The binder covers a largely helical surface of the bacterial HTH-type transcriptional regulator IscR. The patch joins a stretch from the middle of the chain to the helices and loops near the C-terminus, and it carries many acidic side chains, with some aromatic and basic ones among them.

The target sequence is: MISTKGRYALRVMLDLAEHGNEGYIPLKDIAKRQNISDKYLESILKSLVKQKMLKGLRGKGGGYQLTRTPAEYSVGEILEVAEGSLAPVACLMKDADACPRAGQCRTLPMWKKFDSMVHDFFYGITLEDILENPEFIPEE

The starting binder is an antibody Fv, made of heavy and light variable domains: VH: EVTLKESGPALVKPTQTLTLTCTFSGFSVTSLVFAAGWIRQPPGKALEWLANITRNDKKNYNPSLKNRLTISKDTSKNQVVLTMTNMDPVDTATYYCARGLGSFLDVWGQGTMVTVSS VL: DIQMTQSPSSLSASVGDRVTITCLASEDIGSFLAWYQQKPGKAPKLLIYAKDILRSGVPSRFSGSGSGTDYTLTISSLQPEDFATYYCQQGRNLIMTFGGGTKVEIK

Predicted starting complex, target first:
Amino acid sequence: MISTKGRYALRVMLDLAEHGNEGYIPLKDIAKRQNISDKYLESILKSLVKQKMLKGLRGKGGGYQLTRTPAEYSVGEILEVAEGSLAPVACLMKDADACPRAGQCRTLPMWKKFDSMVHDFFYGITLEDILENPEFIPEE
Amino acid sequence: EVTLKESGPALVKPTQTLTLTCTFSGFSVTSLVFAAGWIRQPPGKALEWLANITRNDKKNYNPSLKNRLTISKDTSKNQVVLTMTNMDPVDTATYYCARGLGSFLDVWGQGTMVTVSS
Amino acid sequence: DIQMTQSPSSLSASVGDRVTITCLASEDIGSFLAWYQQKPGKAPKLLIYAKDILRSGVPSRFSGSGSGTDYTLTISSLQPEDFATYYCQQGRNLIMTFGGGTKVEIK
């Protein structure tokens, strides 16, 4: 399930990919361009830095910067960092305990198929694909 | 259900240009997330990536073979085409096409054996 | 250019054994790591992508782990159909590199 946190994490990463040519981008610049509150943005950036998706620099001239080229980030990995899991149901999360009713759950095969489709879709798309594909350009 | 099929000559003489075609069924080369690649495997040896192409016609090549390879797609035939110039007996291998899943290869063709000899 | 060193090049094991295969990347490849299974005369089959995501239809006895430069494929209880050659593959920087392969044979 994709929440506001996941959507905003993608917008943040795309913003840095578009504007981060030479150096660190201040939090306030990202917040202004993306219309995200400073406090909420700080929470997102902290998660991304912790997972080495971004690097941060404190002080004058500081901010945030990508650690890789845009082609080296999949949408899937960004969303999993932000959301913790892309699993549609709790029993399919990587850390989930074995479901006591797994052999009796008639919908579990459906959820497994959906989970696979979601992972294949998002891990098949990079930030570069979004930036360079004309079909991702918003309409007015 | 997605399938890929390689086609091209089984025998090529040294110095000739090899042209291989990969035909997609059940999946369009114009798909939003389309990507495809070519991989070869000499008999008894490891896999070697050759090239890939995306929907937006972005192309990448194995650096050691870059001067000899051209990858393209033919949207009217739903195909991806590889050409490799100046073939040599060391290029004798099974050639596979595969569909990309980001930076990975999720559906493979059956492969086609190409022998390069006089 | 990113090189992949896969080990061992071959191993012998019995049905039911736990098997581990390793790949070392020459530099940090993050999650851009896949594992493939190839049986004689057949095309490779994607088992695991993004270092630890199991492909649909692949048995749960297969798992991937690792980070940075060190990656491992584990088969928790080897089955007769698992005797094959296994390859790792990195895909960082849009250039793909395969490991040398690991042939898993019956003891």

Residues are numbered sequentially along each chain, not by an antibody numbering scheme. All structures and all gains or losses in binding come from computation, and none has been checked by experiment. Each mutant is made from, and compared with, the best design so far, called the parent.

## Mutant 1: light R55I

Light R55I is predicted to bind far worse than the parent. Light Arg55, in CDR-L2, forms a salt bridge with Asp120 on a target helix. Isoleucine is shorter and uncharged, so it cannot maintain that pairing. The mutant has no reliably modelled pose, which leaves the lost bridge as a likely explanation only. Arginine stays.

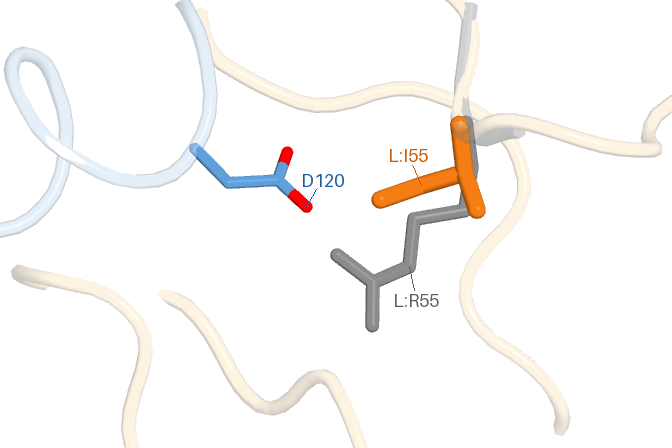
Light R55I is overlaid on the parent's pose near target Asp120, with the old side chain gray, the new one orange and target residues blue. The close-ups each come from a single predicted structure, whose polar contacts are dashed; the text goes by what most predictions agree on, which may be fewer bonds.

## Mutant 2: light F32L

Light F32L, in CDR-L1, gives a better predicted binder. The phenylalanine rests against target Glu72, whereas leucine only grazes target Arg68, Glu72 and Glu77. No strong new contact explains the gain, though a smaller side chain may fit more easily among these charged residues than a rigid ring. This mutant becomes the parent.

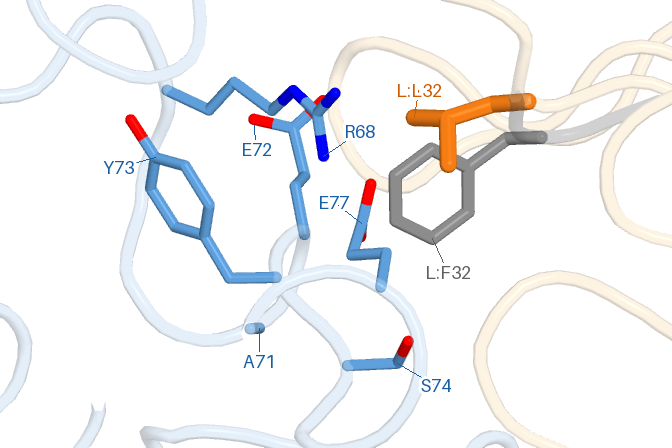
Light F32L is shown with nearby target residues, including Arg68, Glu72 and Glu77.

## Mutant 3: light R55E

Light R55E is predicted to destabilize the complex severely. The parent's arginine lies against target Asp120 and pairs with its charge. Glutamate would bring a negative charge to that same carboxylate, plausibly turning attraction into repulsion. The mutant cannot be placed on the target with confidence and is dropped.

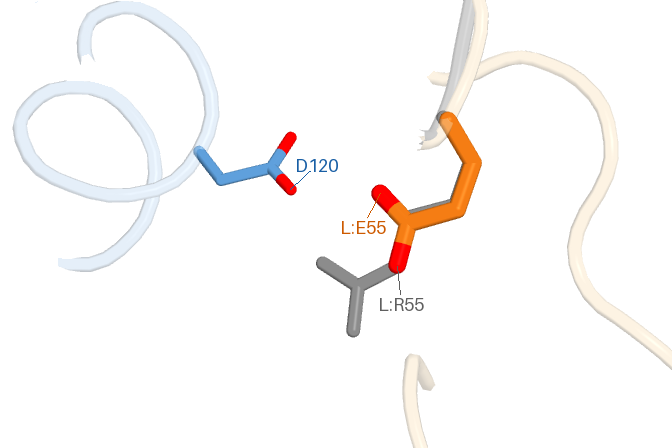
Light R55E is superimposed on the parent's pose beside target Asp120.

## Mutant 4: heavy G102T

With heavy G102T, in CDR-H3, the Fv is predicted to bind worse. The glycine lightly brushes target Tyr123, Gly124 and Thr126, while threonine holds no consistent contact with the target. Heavy Phe104 gains packing against target Tyr123, but the net result is still a loss. A branched side chain may force the loop to sit differently, and the parent keeps its glycine.

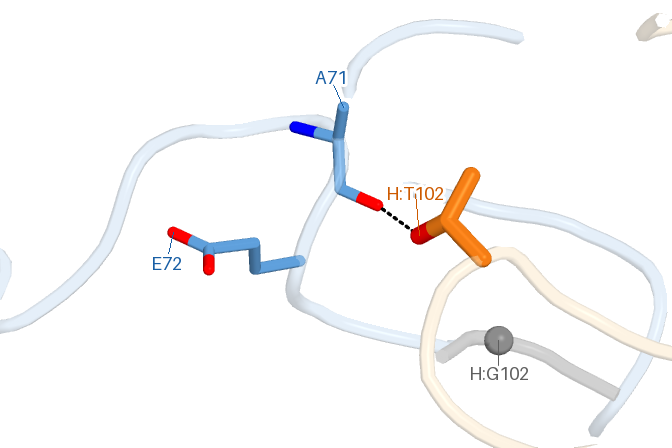
Heavy G102T is shown with target Ala71 and Glu72, with the parent overlaid on the mutant's pose.

## Mutant 5: light Y49F

Light Y49F leaves predicted binding about the same. Light Tyr49, a framework residue, hydrogen-bonds to the backbone of target His119 and Asp120 and to the Asp120 side chain, and it sits against Asp120 and Tyr123. Phenylalanine lacks the hydroxyl and retains only the packing with Tyr123.

The ring may therefore be the more useful part. Interface hydrogen bonds replace bonds to water, so their net value can be small. The mutation is not carried forward.

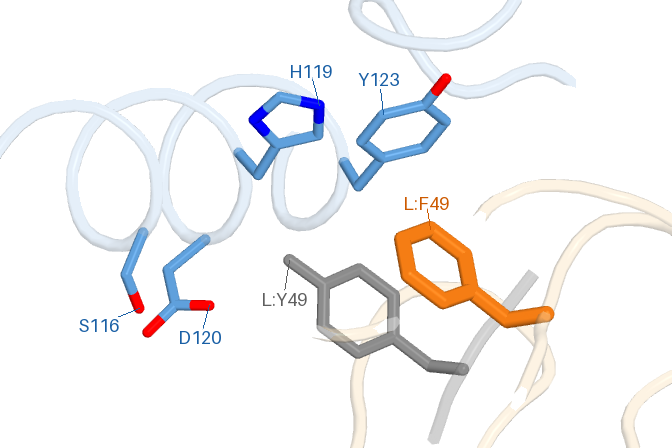
Light Y49F appears with target Ser116, His119, Asp120 and Tyr123.

## Mutant 6: light M96W

Light M96W makes a much poorer predicted binder and is set aside. Light Met96, in CDR-L3, has no persistent contact with the target, and the mutant yields no trustworthy pose, so contacts do not explain the result. This part of an Fv commonly lies where the heavy and light domains meet, and a bulky tryptophan might disturb their fit.

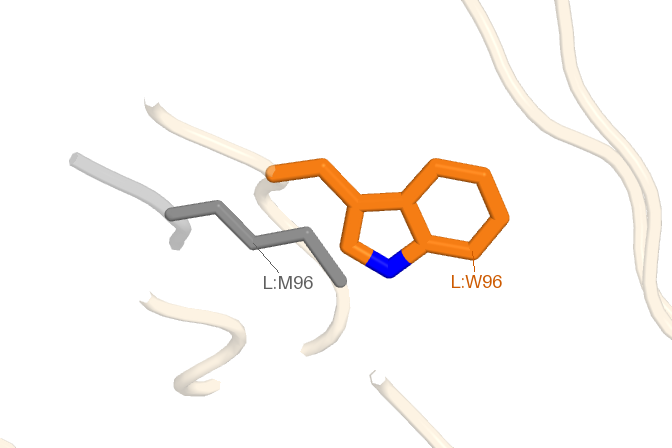
Light M96W is shown with no target residue close enough to be drawn.

## Mutant 7: heavy L32S

Heavy L32S is predicted to stabilize the complex. In the parent, this CDR-H1 leucine leans on target Glu135 and Phe136, while its backbone hydrogen-bonds to target Asn133. Serine preserves these contacts and adds a hydrogen bond to Glu135.

The gain probably comes from giving the carboxylate a hydroxyl partner in place of a hydrocarbon neighbour. The new parent carries light F32L + heavy L32S.

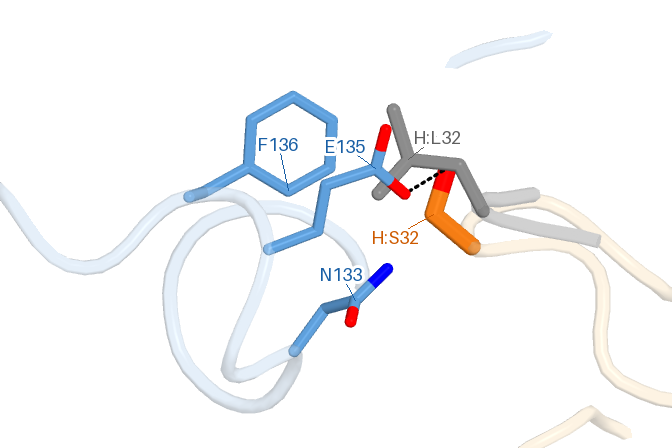
Heavy L32S is shown beside target Asn133, Glu135 and Phe136.

## Mutant 8: light G91E

For light G91E, in CDR-L3, the prediction is much worse binding. The glycine makes only glancing contact with target Glu72. Glutamate adds both bulk and negative charge near that acidic residue, and either could be responsible. No dependable pose emerges to help separate the two, and glycine is retained.

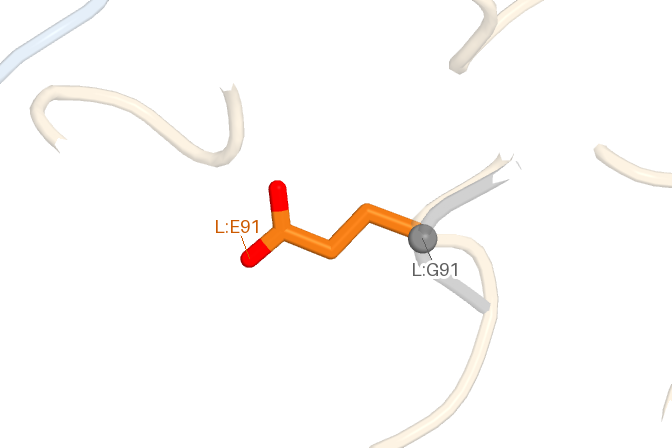
Light G91E is overlaid on the parent's pose, with no target residue near enough to be drawn.

## Mutant 9: light G30D

Light G30D is predicted to destabilize the complex greatly. The backbone of this CDR-L1 glycine hydrogen-bonds to target Arg68. An aspartate might seem a natural partner for that arginine, yet the mutant settles into no convincing pose. The loop may need a backbone shape that favors glycine, or the wider acidic surface may repel the added charge. The parent is unchanged.

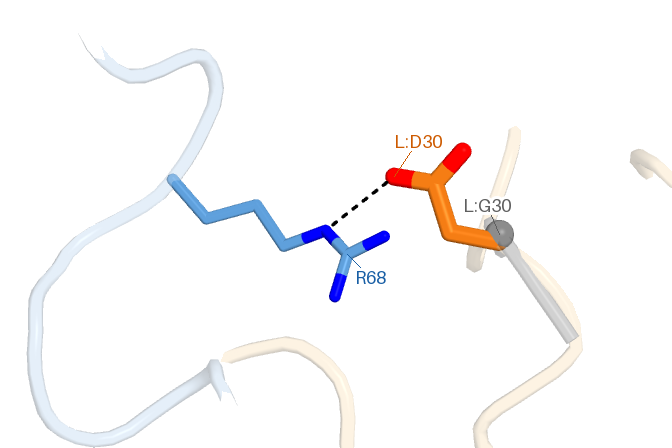
Light G30D appears alongside target Arg68.

## Mutant 10: light R55I

Light R55I, now made in the parent carrying light F32L + heavy L32S, is again a far poorer predicted binder. The arginine still bridges to target Asp120, and with isoleucine the binding pose is again uncertain. The gains elsewhere apparently cannot make up for losing this charge pair, so arginine remains.

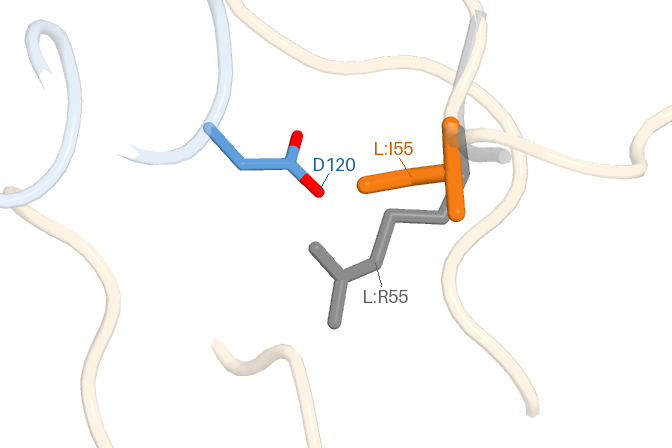
Light R55I is laid onto the parent's pose next to target Asp120.

## Mutant 11: heavy G102R

Heavy G102R is predicted to bind far worse and is discarded. The parent's glycine skims target Tyr123, Gly124 and Thr126, while the arginine mutant has no well-defined placement. Since threonine also does worse here, the position seems to need glycine's small size or backbone freedom. A positive charge does not automatically help against an acidic surface.

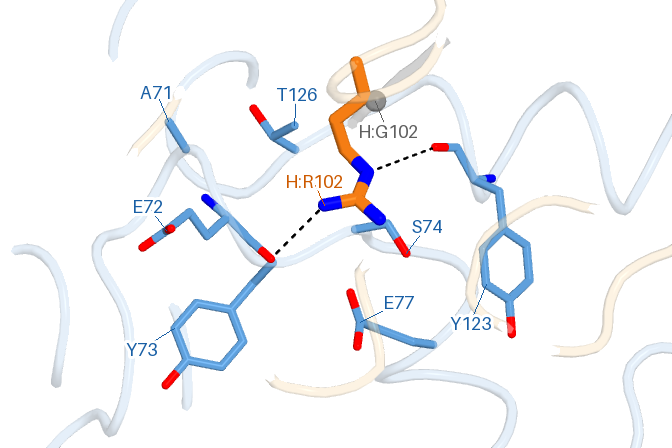
Heavy G102R is shown with target residues including Glu72, Glu77, Tyr123 and Thr126.

## Mutant 12: light I53S

Light I53S, in CDR-L2, produces a much poorer predicted binder. Isoleucine nestles against target His119 and Tyr123, which lie about one helical turn apart. Serine makes only faint contact with them and with target Glu80. The likely cost is the loss of nonpolar packing against the rings, which a small polar side chain cannot supply. Isoleucine is kept.

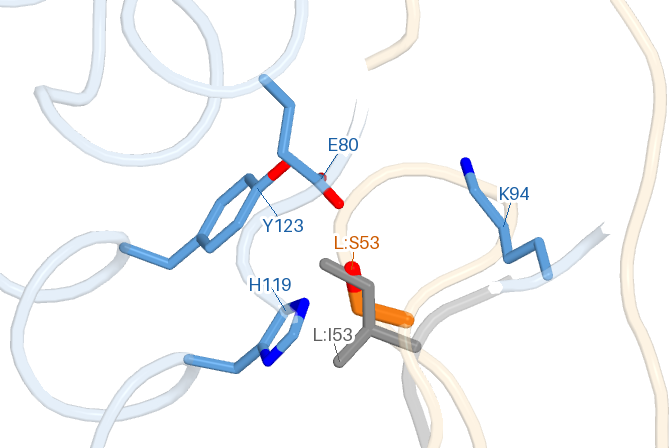
Light I53S is shown among target Glu80, Lys94, His119 and Tyr123.

## Mutant 13: light L94N

Light L94N is predicted to bind about as well as the parent. This CDR-L3 leucine sits against target Glu72, whereas asparagine just reaches target Thr69, Ala71 and Glu72. Trading a nonpolar side chain for a polar one of similar size has little effect, which suggests that this packing contributes little. With no clear gain, leucine stays.

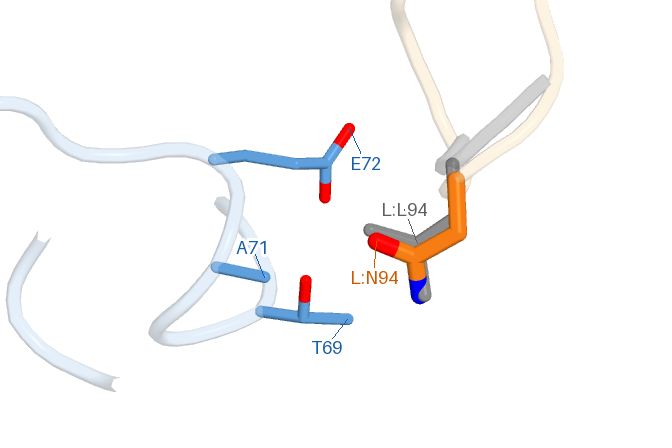
Light L94N appears with target Thr69, Ala71 and Glu72.

## Mutant 14: light R55K

With light R55K, the predicted stability of the complex is essentially unchanged. Lysine preserves the salt bridge to target Asp120 and also lies against that residue. Elsewhere, heavy Asn56 gains contact with target Glu132. Set beside isoleucine and glutamate, this result suggests that a positive charge on a long side chain matters more than arginine's particular shape. The parent stays as it is.

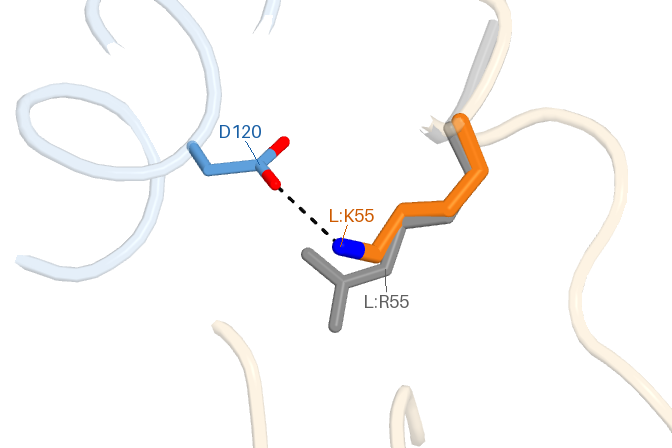
Light R55K is shown next to target Asp120.

## Mutant 15: light R55E

Light R55E, repeated in the current parent, is once more predicted to bind far worse. The mutation removes the arginine that pairs with target Asp120, and no credible pose results. This fits the earlier inference that like charges are poorly tolerated here, and the mutant is dropped.

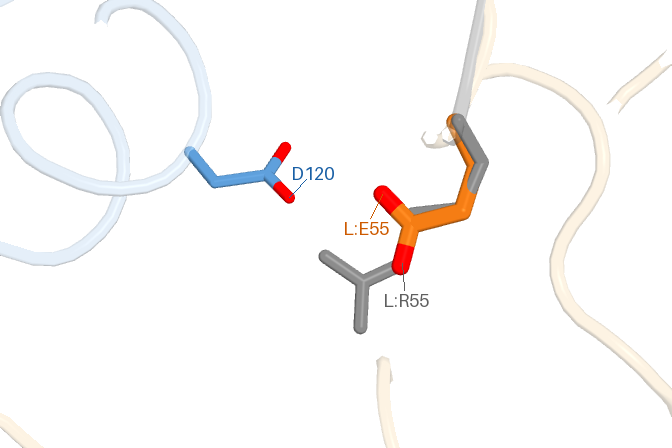
Light R55E is overlaid on the parent's pose with target Asp120.

## Mutant 16: heavy A35R

Heavy A35R is a better predicted binder and becomes the parent. The CDR-H1 alanine has no lasting contact with the target. Arginine reaches far enough to form a salt bridge with target Asp129 and hydrogen bonds to Thr126 and the backbone of Gly124. Its guanidinium group can donate hydrogen bonds in several directions, which probably suits this cluster of oxygen atoms.

Other contacts shift too and may contribute. Heavy Asn56 gains a hydrogen bond to target Asn133, heavy Leu101 settles against target Asp120, and light Ser31 gains a hydrogen bond to target Glu77. The backbone hydrogen bond between light Gly30 and target Arg68 is lost.

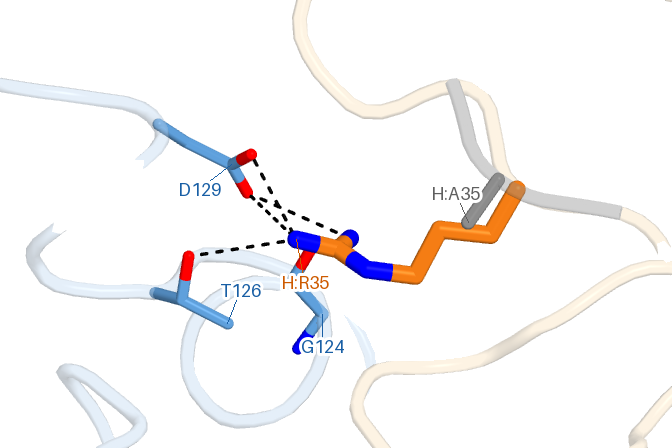
Heavy A35R is shown with target Gly124, Thr126 and Asp129.

The best design overall carries light F32L + heavy L32S + heavy A35R. It is predicted to bind far better than the starting Fv, and its interface is modelled with confidence.

Its sequence is: VH: EVTLKESGPALVKPTQTLTLTCTFSGFSVTSSVFRAGWIRQPPGKALEWLANITRNDKKNYNPSLKNRLTISKDTSKNQVVLTMTNMDPVDTATYYCARGLGSFLDVWGQGTMVTVSS VL: DIQMTQSPSSLSASVGDRVTITCLASEDIGSLLAWYQQKPGKAPKLLIYAKDILRSGVPSRFSGSGSGTDYTLTISSLQPEDFATYYCQQGRNLIMTFGGGTKVEIK

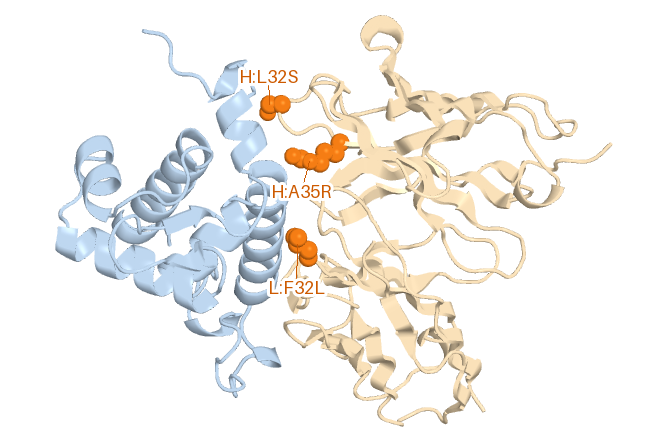
The whole final complex has the target in pale blue, the binder in pale orange and the side chains that differ from the start as orange spheres.

Against this surface, the predictions favor long, positive side chains placed where they can reach particular carboxylates: arginine or lysine at light 55 for target Asp120, and arginine at heavy 35 for target Asp129. Heavy Lys58 also pairs with target Glu128 and Glu132, and light Arg92 with target Glu72, while light Asp28 and Asp52 meet target Lys52 and Lys94, respectively. No mutant tests these further bridges.

The predictions also favor nonpolar packing around target His119 and Tyr123, supplied by isoleucine at light 53 and an aromatic ring at light 49, whose hydroxyl appears dispensable. They prefer a small hydrogen-bond donor, serine, at heavy 32 beside target Glu135, and leucine over phenylalanine at light 32. Light 94 accepts either leucine or asparagine.

The changes they disfavor are removing or reversing the charge at light 55, shrinking light 53 to serine, putting acidic residues in place of light Gly30 or Gly91, and adding bulk at heavy Gly102 or light Met96. These last two positions make little or no contact with the target, yet predicted binding falls when their side chains grow.